Tuning an antibody against a FAS1 domain-containing protein

The starting design is an antibody Fv whose heavy and light variable domains sit over an acidic helix and neighboring loops of the target, a FAS1 domain-containing protein. All structures and binding effects here are predicted by computer, with none measured in a laboratory.

Target sequence: MPNLLQTASEAGSFKTLLSAIEKAGISAELENTEGSFTLLAPTDDAFSKLPEEKLNELLEDLPKLRRVLSYHVLDGDVRFEDLTEIFEAPTLEGSIIAVDHEGGIKVNDVPVTKADILADNGVIHAIDGVLMPAILAGS

Starting design: VH: QVQLVQSGAEVKKPGASVKVSCKASGYTFDIGLINWVRQAPGQGLEWMGEIPSNDRPPYYDEKFQGRVTMTRDTSISTAYMELSRLRSDDTAVYYCARLVLVNGDRGYYWGQGTTVTVSS VL: DIQMTQSPSFLSASVGDRVTITCRASQSVEEVLAWYQQKPEKAPKRLIYKASTLESGVPSRFSGSGSGTEFTLTISSLQPEDFATYYCQQKYTYPRTFGQGTKLEIK

Co-folded model of the target and the binder:
């Protein structure tokens, strides 16, 4: 079974995310595990919702990019059924995401559009927007 | 072995209150919701509400609003459901249920049920 | 509230039969739908979640399908231990309503 990054690549809808992960230099961290990760993966459509200038600024600021990408990663195997039973989850960035399971599953008000894409070191959930930690959300 | 162990059967008079406990044993991982479901004799399952394992307030079905209180004591891994102003149509088996993750295994577990009989 | 309506309410079948139970929601619940089995005098047991994902340890003769407002539970070859009452439940929105149940009896 492919790992998270290989699985995301084979899915074909996470090209911007994968390019950002490579540019940020965190690929090895996401592939190097005795445990599991959960990747809240914005689709290419989700990235297209960011203003182009804002996306370019993010991609050019590597410390900020690493922080934003780490905010999309949960430590552990958090599946769809877990998301229907919790209200928050810690991220590798260090702050929490909020989970809302009223009227569908949302993370920080961003819908989960496809859940439980399984990989050998975790699970991918496709999301319809880019998550920003609170400290970065106003910029 | 993961288990949800509920308190014993209760016989109550109309107008009284009952408090049912639900204790998790063999497992203390505490990120999920605890659901309360009841079943009157010969009837189907009726969702009563849920209490999160964190500091968020419980959510009650409107049918029980004002009569039900759900609480927890994380120090002893126990959840409680209290139903007040009991009526004869509150006679039912009361269940707790939750998703449990144990060493990478997932399971949706139900307590054994607590029979509450309300009769004069 | 989203009403969940099961059909049939009662089903009589023989060992080896293929049976199908339908659950209909009054409005879309997407795929946030679970199926439970309950035997007399026992707590329910979840068979399926996310409409079609089989719970670990549940026999492969059970399957679920559907999305939106219409869902089915299928038992491909009925076994003696499958005679029980079956419930669907949506967890898409509050309250987390159950269907009224389908009692599956031996014929």
């Amino acid at each position: 079974m492919p790992n998270l990054l290989q699985t995301a690549s084979e899915a074909g809808s996470f090209k911007t995310l994968l390019s950002a992960i490579e540019k940020a230099g965190i690929s090895a961290e996401l592939e190097n595990t005795e445990g599991s990760f959960t990747l809240l993966a914005p689709t290419d459509d989700a990235f297209s919702k960011l203003p182009e200038e804002k996306l370019n600024e993010l991609l050019e600021d590597l410390p900020k990019l690493r922080r934003v990408l780490s905010y999309h990663v949960l430590d552990g195997d958090v599946r769809f059924e877990d998301l229907t039973e919790i209200f928050e989850a810690p991220t590798l960035e260090g702050s929490i995401i909020a989970v809302d399971h009223e009227g569908g599953i949302k993370v920080n008000d961003v819908p989960v559009t496809k859940a439980d894409i399984l990989a050998d070191n975790g699970v991918i959930h496709a999301i319809d927007g880019v998550l920003m930690p609170a400290i970065l959300a106003g910029s | 072995q993961v288990q949800l162990v509920q308190s014993g059967a209760e016989v109550k008079k109309p107008g009284a209150s009952v408090k049912v406990s639900c204790k998790a044993s063999g497992y203390t991982f505490d990120i999920g919701l605890i659901n309360w479901v009841r079943q009157a004799p010969g009837q189907g399952l009726e969702w009563m509400g849920e209490i999160p394992s964190n500091d968020r307030p419980p959510y009650y079905d409107e049918k029980f609003q004002g009569r039900v209180t759900m609480t927890r004591d994380t120090s002893i891994s126990t959840a409680y459901m209290e139903l007040s102003r009991l009526r004869s149509d509150d006679t039912a088996v009361y269940y707790c249920a939750r998703l449990v993750l144990v060493n990478g295994d997932r399971g949706y577990y139900w307590g054994q049920g607590t029979t509450v009989t309300v009769s004069s | 509230d989203i009403q969940m309506t099961q059909s049939p309410s009662f089903l009589s079948a023989s060992v080896g039969d293929r049976v199908t139970i339908t659950c209909r929601a009054s409005q879309s619940v997407e795929e946030v739908l679970a199926w439970y089995q309950q035997k007399p005098e026992k707590a329910p047991k979840r068979l399926i979640y996310k409409a079609s994902t089989l719970e670990s340890g549940v026999p492969s003769r059970f399957s679920g399908s559907g999305s939106g407002t219409e869902f089915t539970l299928t038992i491909s070859s009925l076994q003696p231990e499958d005679f029980a009452t079956y419930y669907c439940q949506q967890k898409y929105t509050y309250p987390r309503t159950f269907g009224q149940g389908t009692k599956l009896e031996i014929k």

Numbering runs sequentially along each chain, and antibody residues are marked heavy or light. Heavy R106, light R46 and light K91 form salt bridges with the target helix, which carries E81, D82 and E85. To one side, the first two heavy-chain binding loops, CDR-H1 and CDR-H2, gather around target I86 and F87. To the other, CDR-L3 follows the target loop from H101 to G104. Each mutant is built on the running best, initially this design, and compared with it.

The first mutant, heavy R56I, replaces a CDR-H2 arginine that lies against target F87. The predicted effect is strongly negative. The mutant cannot be placed reliably on the target, but a short, branched isoleucine may lack the reach that lets arginine cover the ring.

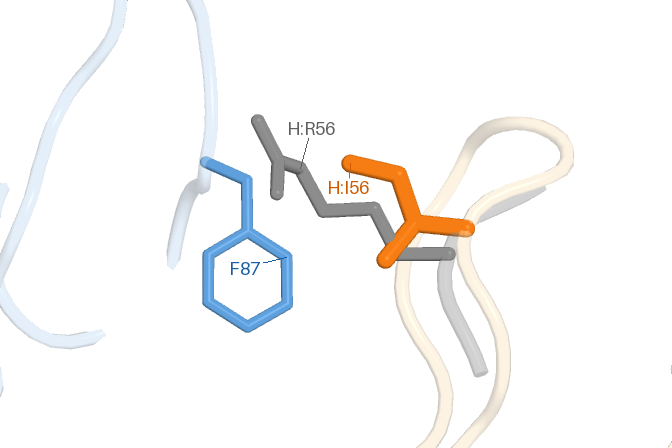
Heavy R56I beside target F87, with the old side chain in gray, the new one in orange and target residues in blue. In every panel, a dashed line is a polar contact in that particular model; the text goes by what most predictions agree on, which may be fewer bonds.

Heavy L33I alters a CDR-H1 leucine that touches target E85 and F87 and shares a backbone hydrogen bond with E85. This mutant is a poorer predicted binder, with no dependable geometry. Since the two side chains are isomers, shape probably matters here.

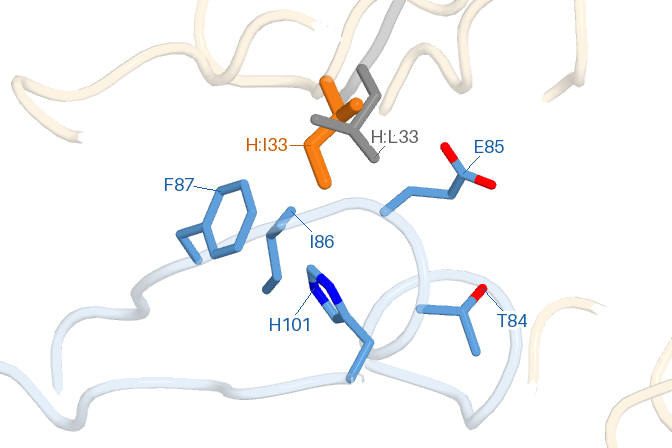
Heavy L33I near target E85, I86 and F87.

Next, heavy L33H/R106H comes with light V32L. Alongside that same leucine, it replaces the CDR-H3 arginine bridging to target D77, E81 and D82, and a CDR-L1 valine touching target F80. The modelled interaction gets much weaker. The new contacts are uncertain, and although a mostly neutral histidine should suit those acids less than arginine, any of the substitutions could be responsible.

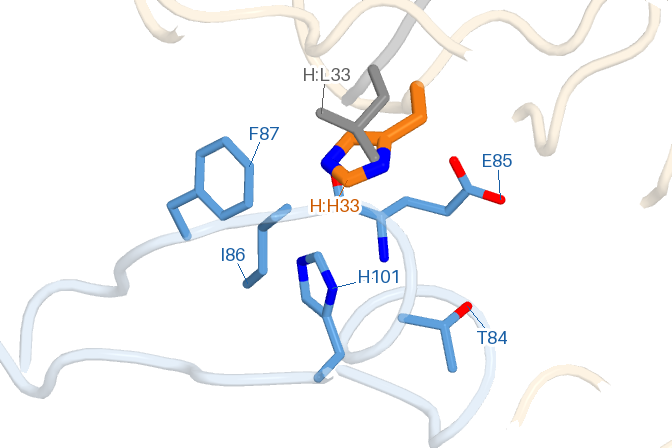
Heavy L33H with target E85, I86 and F87.

Light Y92H/T93M changes CDR-L3, where the tyrosine rests on target G103 and G104 and hydrogen-bonds to G103, while the threonine hydrogen-bonds to target E102. The pair is predicted to destabilize the complex greatly. Lost side-chain hydrogen bonds are a possible cause, though there is no trustworthy structure to check.

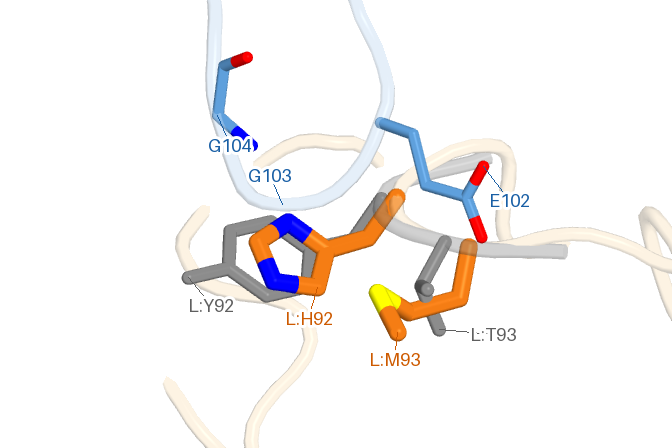
Light Y92H/T93M along target E102, G103 and G104.

Light K50Y swaps out a CDR-L2 lysine in contact with target F80 and A115. The result is a far poorer predicted binder whose placement is unclear. The ring may be too bulky, or the positive charge may matter near target D116.

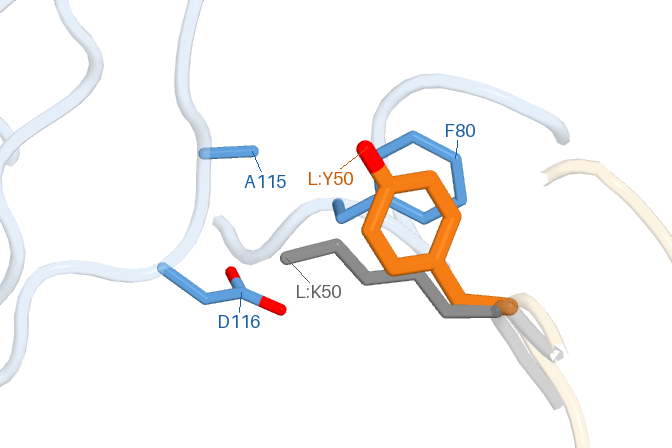
Light K50Y laid onto the earlier design's pose, with target F80, A115 and D116.

Heavy G32E and light K91V replace a CDR-H1 glycine that grazes target E85 and I86 and a CDR-L3 lysine paired with E85. The predicted effect is sharply negative, so the starting design remains the running best. No reliable arrangement emerges, but adding an acid and removing a base beside a glutamate plausibly creates repulsion.

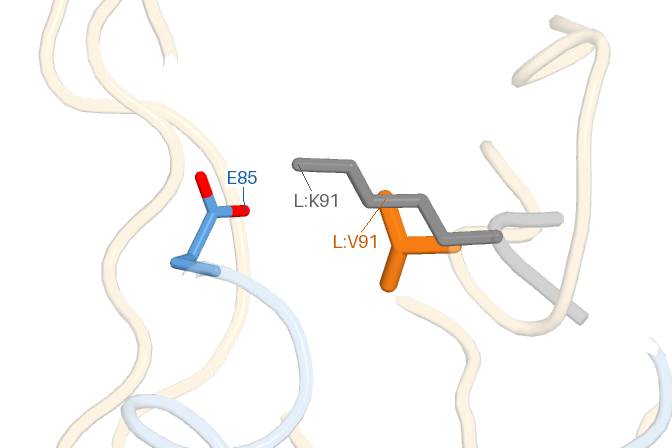
Light K91V laid onto the earlier design's pose, next to target E85.

Heavy L101K changes a CDR-H3 leucine with no lasting target contact, while light Y94T changes a CDR-L3 tyrosine that touches target E102 and bonds to it through the backbone. Together they are predicted to stabilize the complex, and both enter the running best. The lysine forms a salt bridge with target D82 and a hydrogen bond to the D77 backbone. The threonine keeps the backbone bond to E102 and adds one from its side chain, and light Y49 gains a hydrogen bond to target E81. Either substitution could help by giving an acid a new partner.

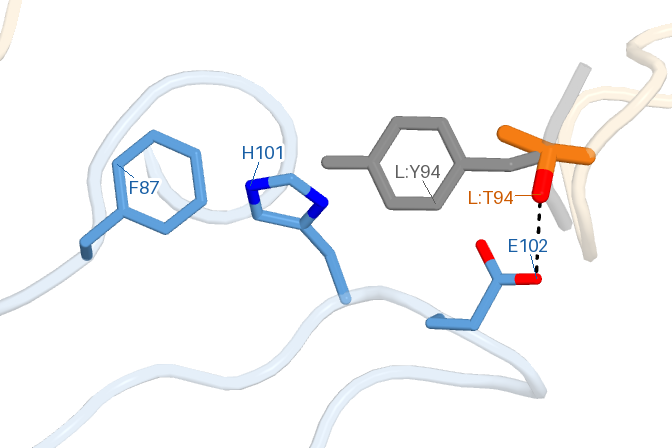
Light Y94T near target F87, H101 and E102.

Heavy L99R with light T94L replaces a CDR-H3 leucine lying against target E81 and E85, plus the threonine just bonded to E102. Predicted binding is essentially unchanged, and neither is kept. The arginine bridges to target D82, but the threonine's side-chain bond and the light Y49 bond disappear, and heavy E50 sits near the like-charged target E102. Gains and losses may cancel.

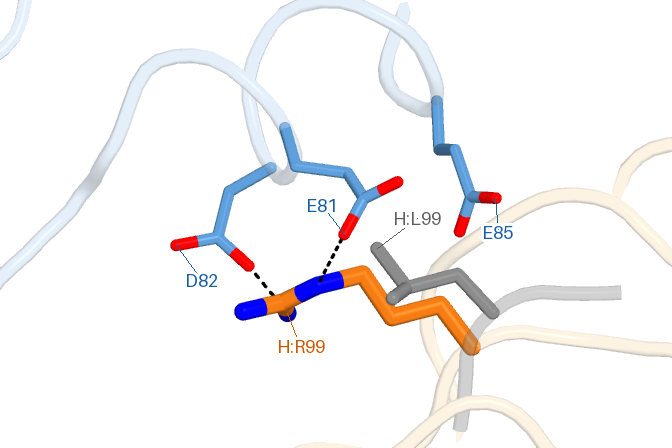
Heavy L99R facing target E81, D82 and E85.

Heavy G32F, at the glycine that skims target E85, is now combined with light Y92H/T93M, at the residues bonded to target G103 and E102. The modelled interaction gets stronger, and all three are carried forward. The phenylalanine settles against target D82, E85 and I86, while heavy I31 and heavy N54 pick up contacts with I86 and E88, respectively. Light H92 retains the backbone bond to G103, and light M93 lies along E102 and G103, although both positions lose their side-chain hydrogen bonds, as does light Y49. Because the light pair fared badly earlier, the space-filling phenylalanine is a tempting explanation, but the background has changed too.

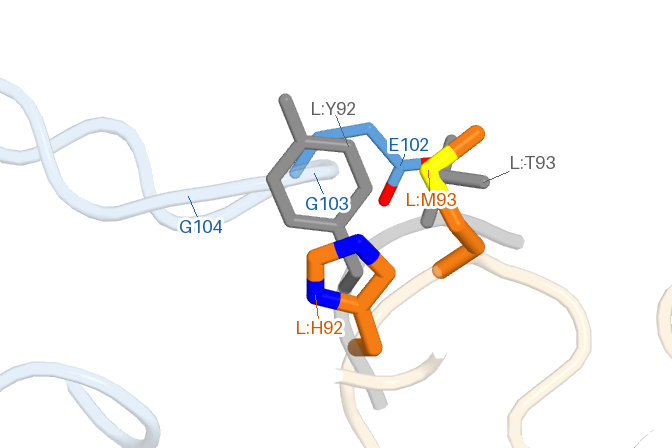
Light Y92H/T93M beside target E102, G103 and G104.

In heavy N54H/R106H, histidines replace a CDR-H2 asparagine hydrogen-bonded to target E88 and the arginine engaging target D77, R79 and D82. The predicted effect is negative. Heavy H54 makes no consistent contact, and heavy H106 offers only a hydrogen bond to D82 in place of a salt bridge. Both losses could contribute.

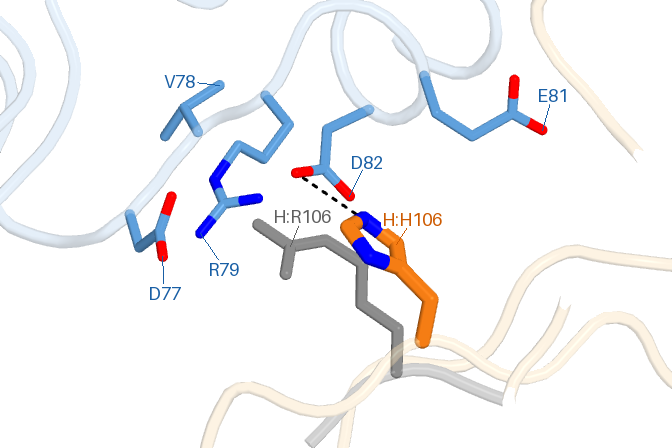
Heavy R106H among target D77, R79, E81 and D82.

Heavy E50L/Y108R comes with light T94Y. The CDR-H2 glutamate only brushes target F87 and H101, the CDR-H3 tyrosine scarcely reaches E85, and the threonine bonds to E102. This combination is predicted to destabilize the complex, even though the leucine meets F87, the arginine bridges to E85 and the restored light tyrosine bonds to H101. Target E102 loses both the threonine's side-chain bond and a salt bridge from light R96, which may outweigh those gains.

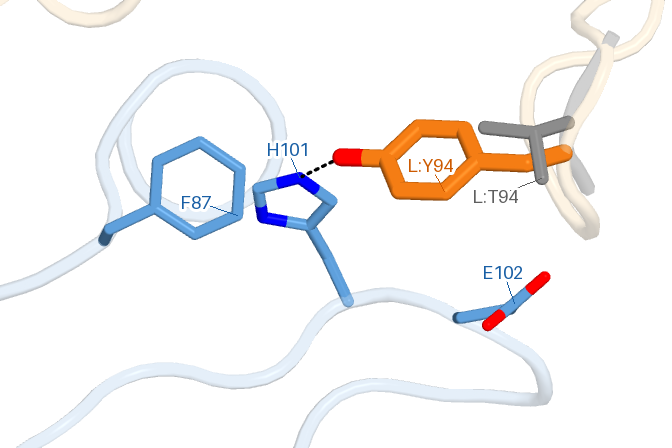
Light T94Y with target F87, H101 and E102.

Heavy P52V/Y59N/Y108R changes two CDR-H2 residues resting on target F87, along with the tyrosine at the edge of E85. It is a poorer predicted binder. The arginine again pairs with E85 and the valine still meets F87, but the new asparagine hardly reaches that ring, and heavy N54 lets go of target E88. A looser fit of CDR-H2 is one possible reason.

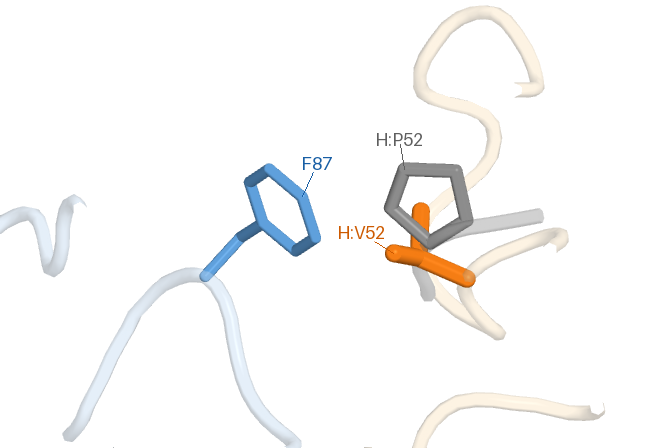
Heavy P52V against target F87.

Heavy L99K/Y108V replaces the leucine spanning target E81, D82 and E85 and the same peripheral tyrosine. The modelled interaction gets weaker. The lysine keeps the leucine's contacts and adds salt bridges to E81 and D82, while the valine has no stable contact. These contacts do not explain the decline.

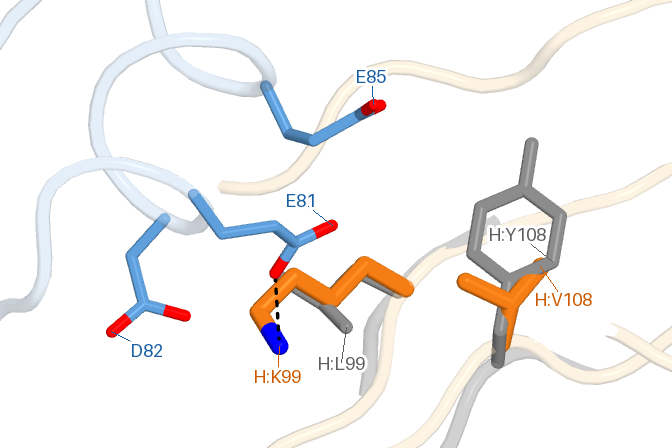
Heavy L99K/Y108V by target E81, D82 and E85.

Heavy E50L is then tried alone, at the glutamate on the fringe of target F87 and H101. The predicted effect is positive, making this the running best. The leucine presses against F87. Light R96 trades target H101 and E102 for a salt bridge with E85 and a bond to the T84 backbone, and light K91 adds a bridge to E81. A nonpolar side chain probably suits this aromatic spot amid acids better than another negative charge. The earlier setback with this substitution therefore seems to stem from its companions.

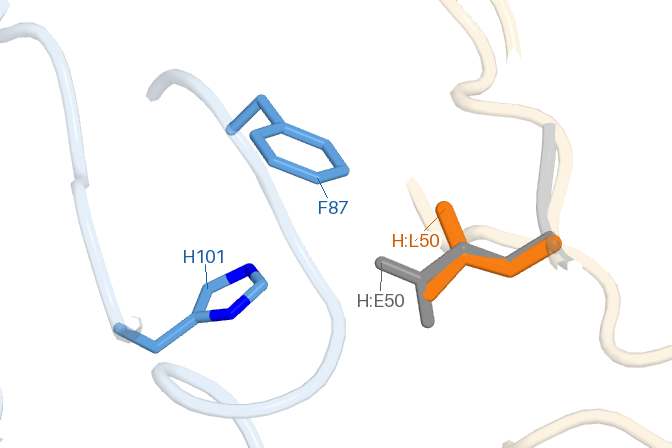
Heavy E50L near target F87 and H101.

Light R96I removes the CDR-L3 arginine now holding target T84 and E85. It is predicted to destabilize the complex severely. The isoleucine finds no steady partner, the antibody shifts, heavy I31 leaves target I86, and heavy L99 and heavy K101 lose their close packing with D82. The arginine's charge and reach appear to help position the whole interface.

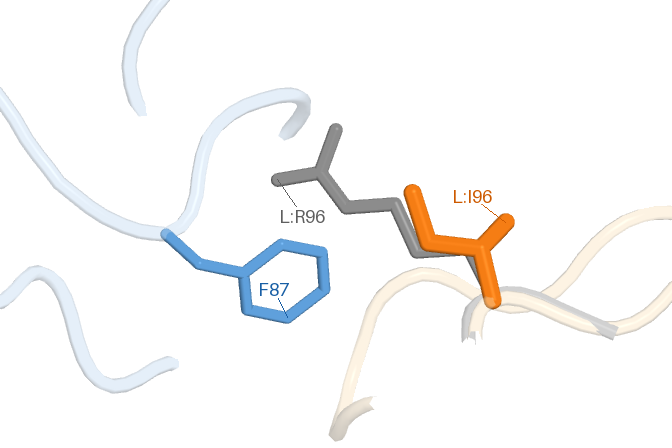
Light R96I near target F87, with the old binder laid onto the new pose.

The best design overall carries heavy G32F/E50L/L101K and light Y92H/T93M/Y94T. It is a far better predicted binder than the start, and its interface is modelled with confidence.

Final design: VH: QVQLVQSGAEVKKPGASVKVSCKASGYTFDIFLINWVRQAPGQGLEWMGLIPSNDRPPYYDEKFQGRVTMTRDTSISTAYMELSRLRSDDTAVYYCARLVKVNGDRGYYWGQGTTVTVSS VL: DIQMTQSPSFLSASVGDRVTITCRASQSVEEVLAWYQQKPEKAPKRLIYKASTLESGVPSRFSGSGSGTEFTLTISSLQPEDFATYYCQQKHMTPRTFGQGTKLEIK

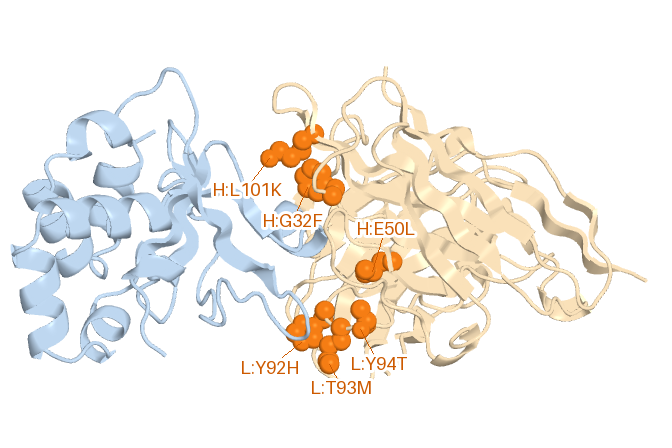
The final complex, with the target in pale blue, the binder in pale orange and side chains that differ from the start as orange spheres.

Against this target, the predictions favor long, positive side chains around the acidic helix: heavy K101 and R106 at target D82, and light R46, K91 and R96 across target E81 and E85. Light R96 has the most direct support, along with light K50, which ends up beside target F80 and D116. Extra charge is not automatically useful, since no mutant with a base at heavy 99 or 108 improves the prediction, though each has other substitutions too.

Around target I86 and F87, the predictions favor close, largely nonpolar cover from heavy I31, F32, L33, L50, P52 and Y59, joined by the long side chain of heavy R56, with polar heavy N54 reaching target E88. Along target E102 and G103, light 92 and 94 supply backbone hydrogen bonds, and the preferred side chains seem to depend on context. The predictions argue against isoleucine at heavy 33, heavy 56 or light 96, against tyrosine at light 50 and, more tentatively, against acids near the helix or histidine in place of heavy R106.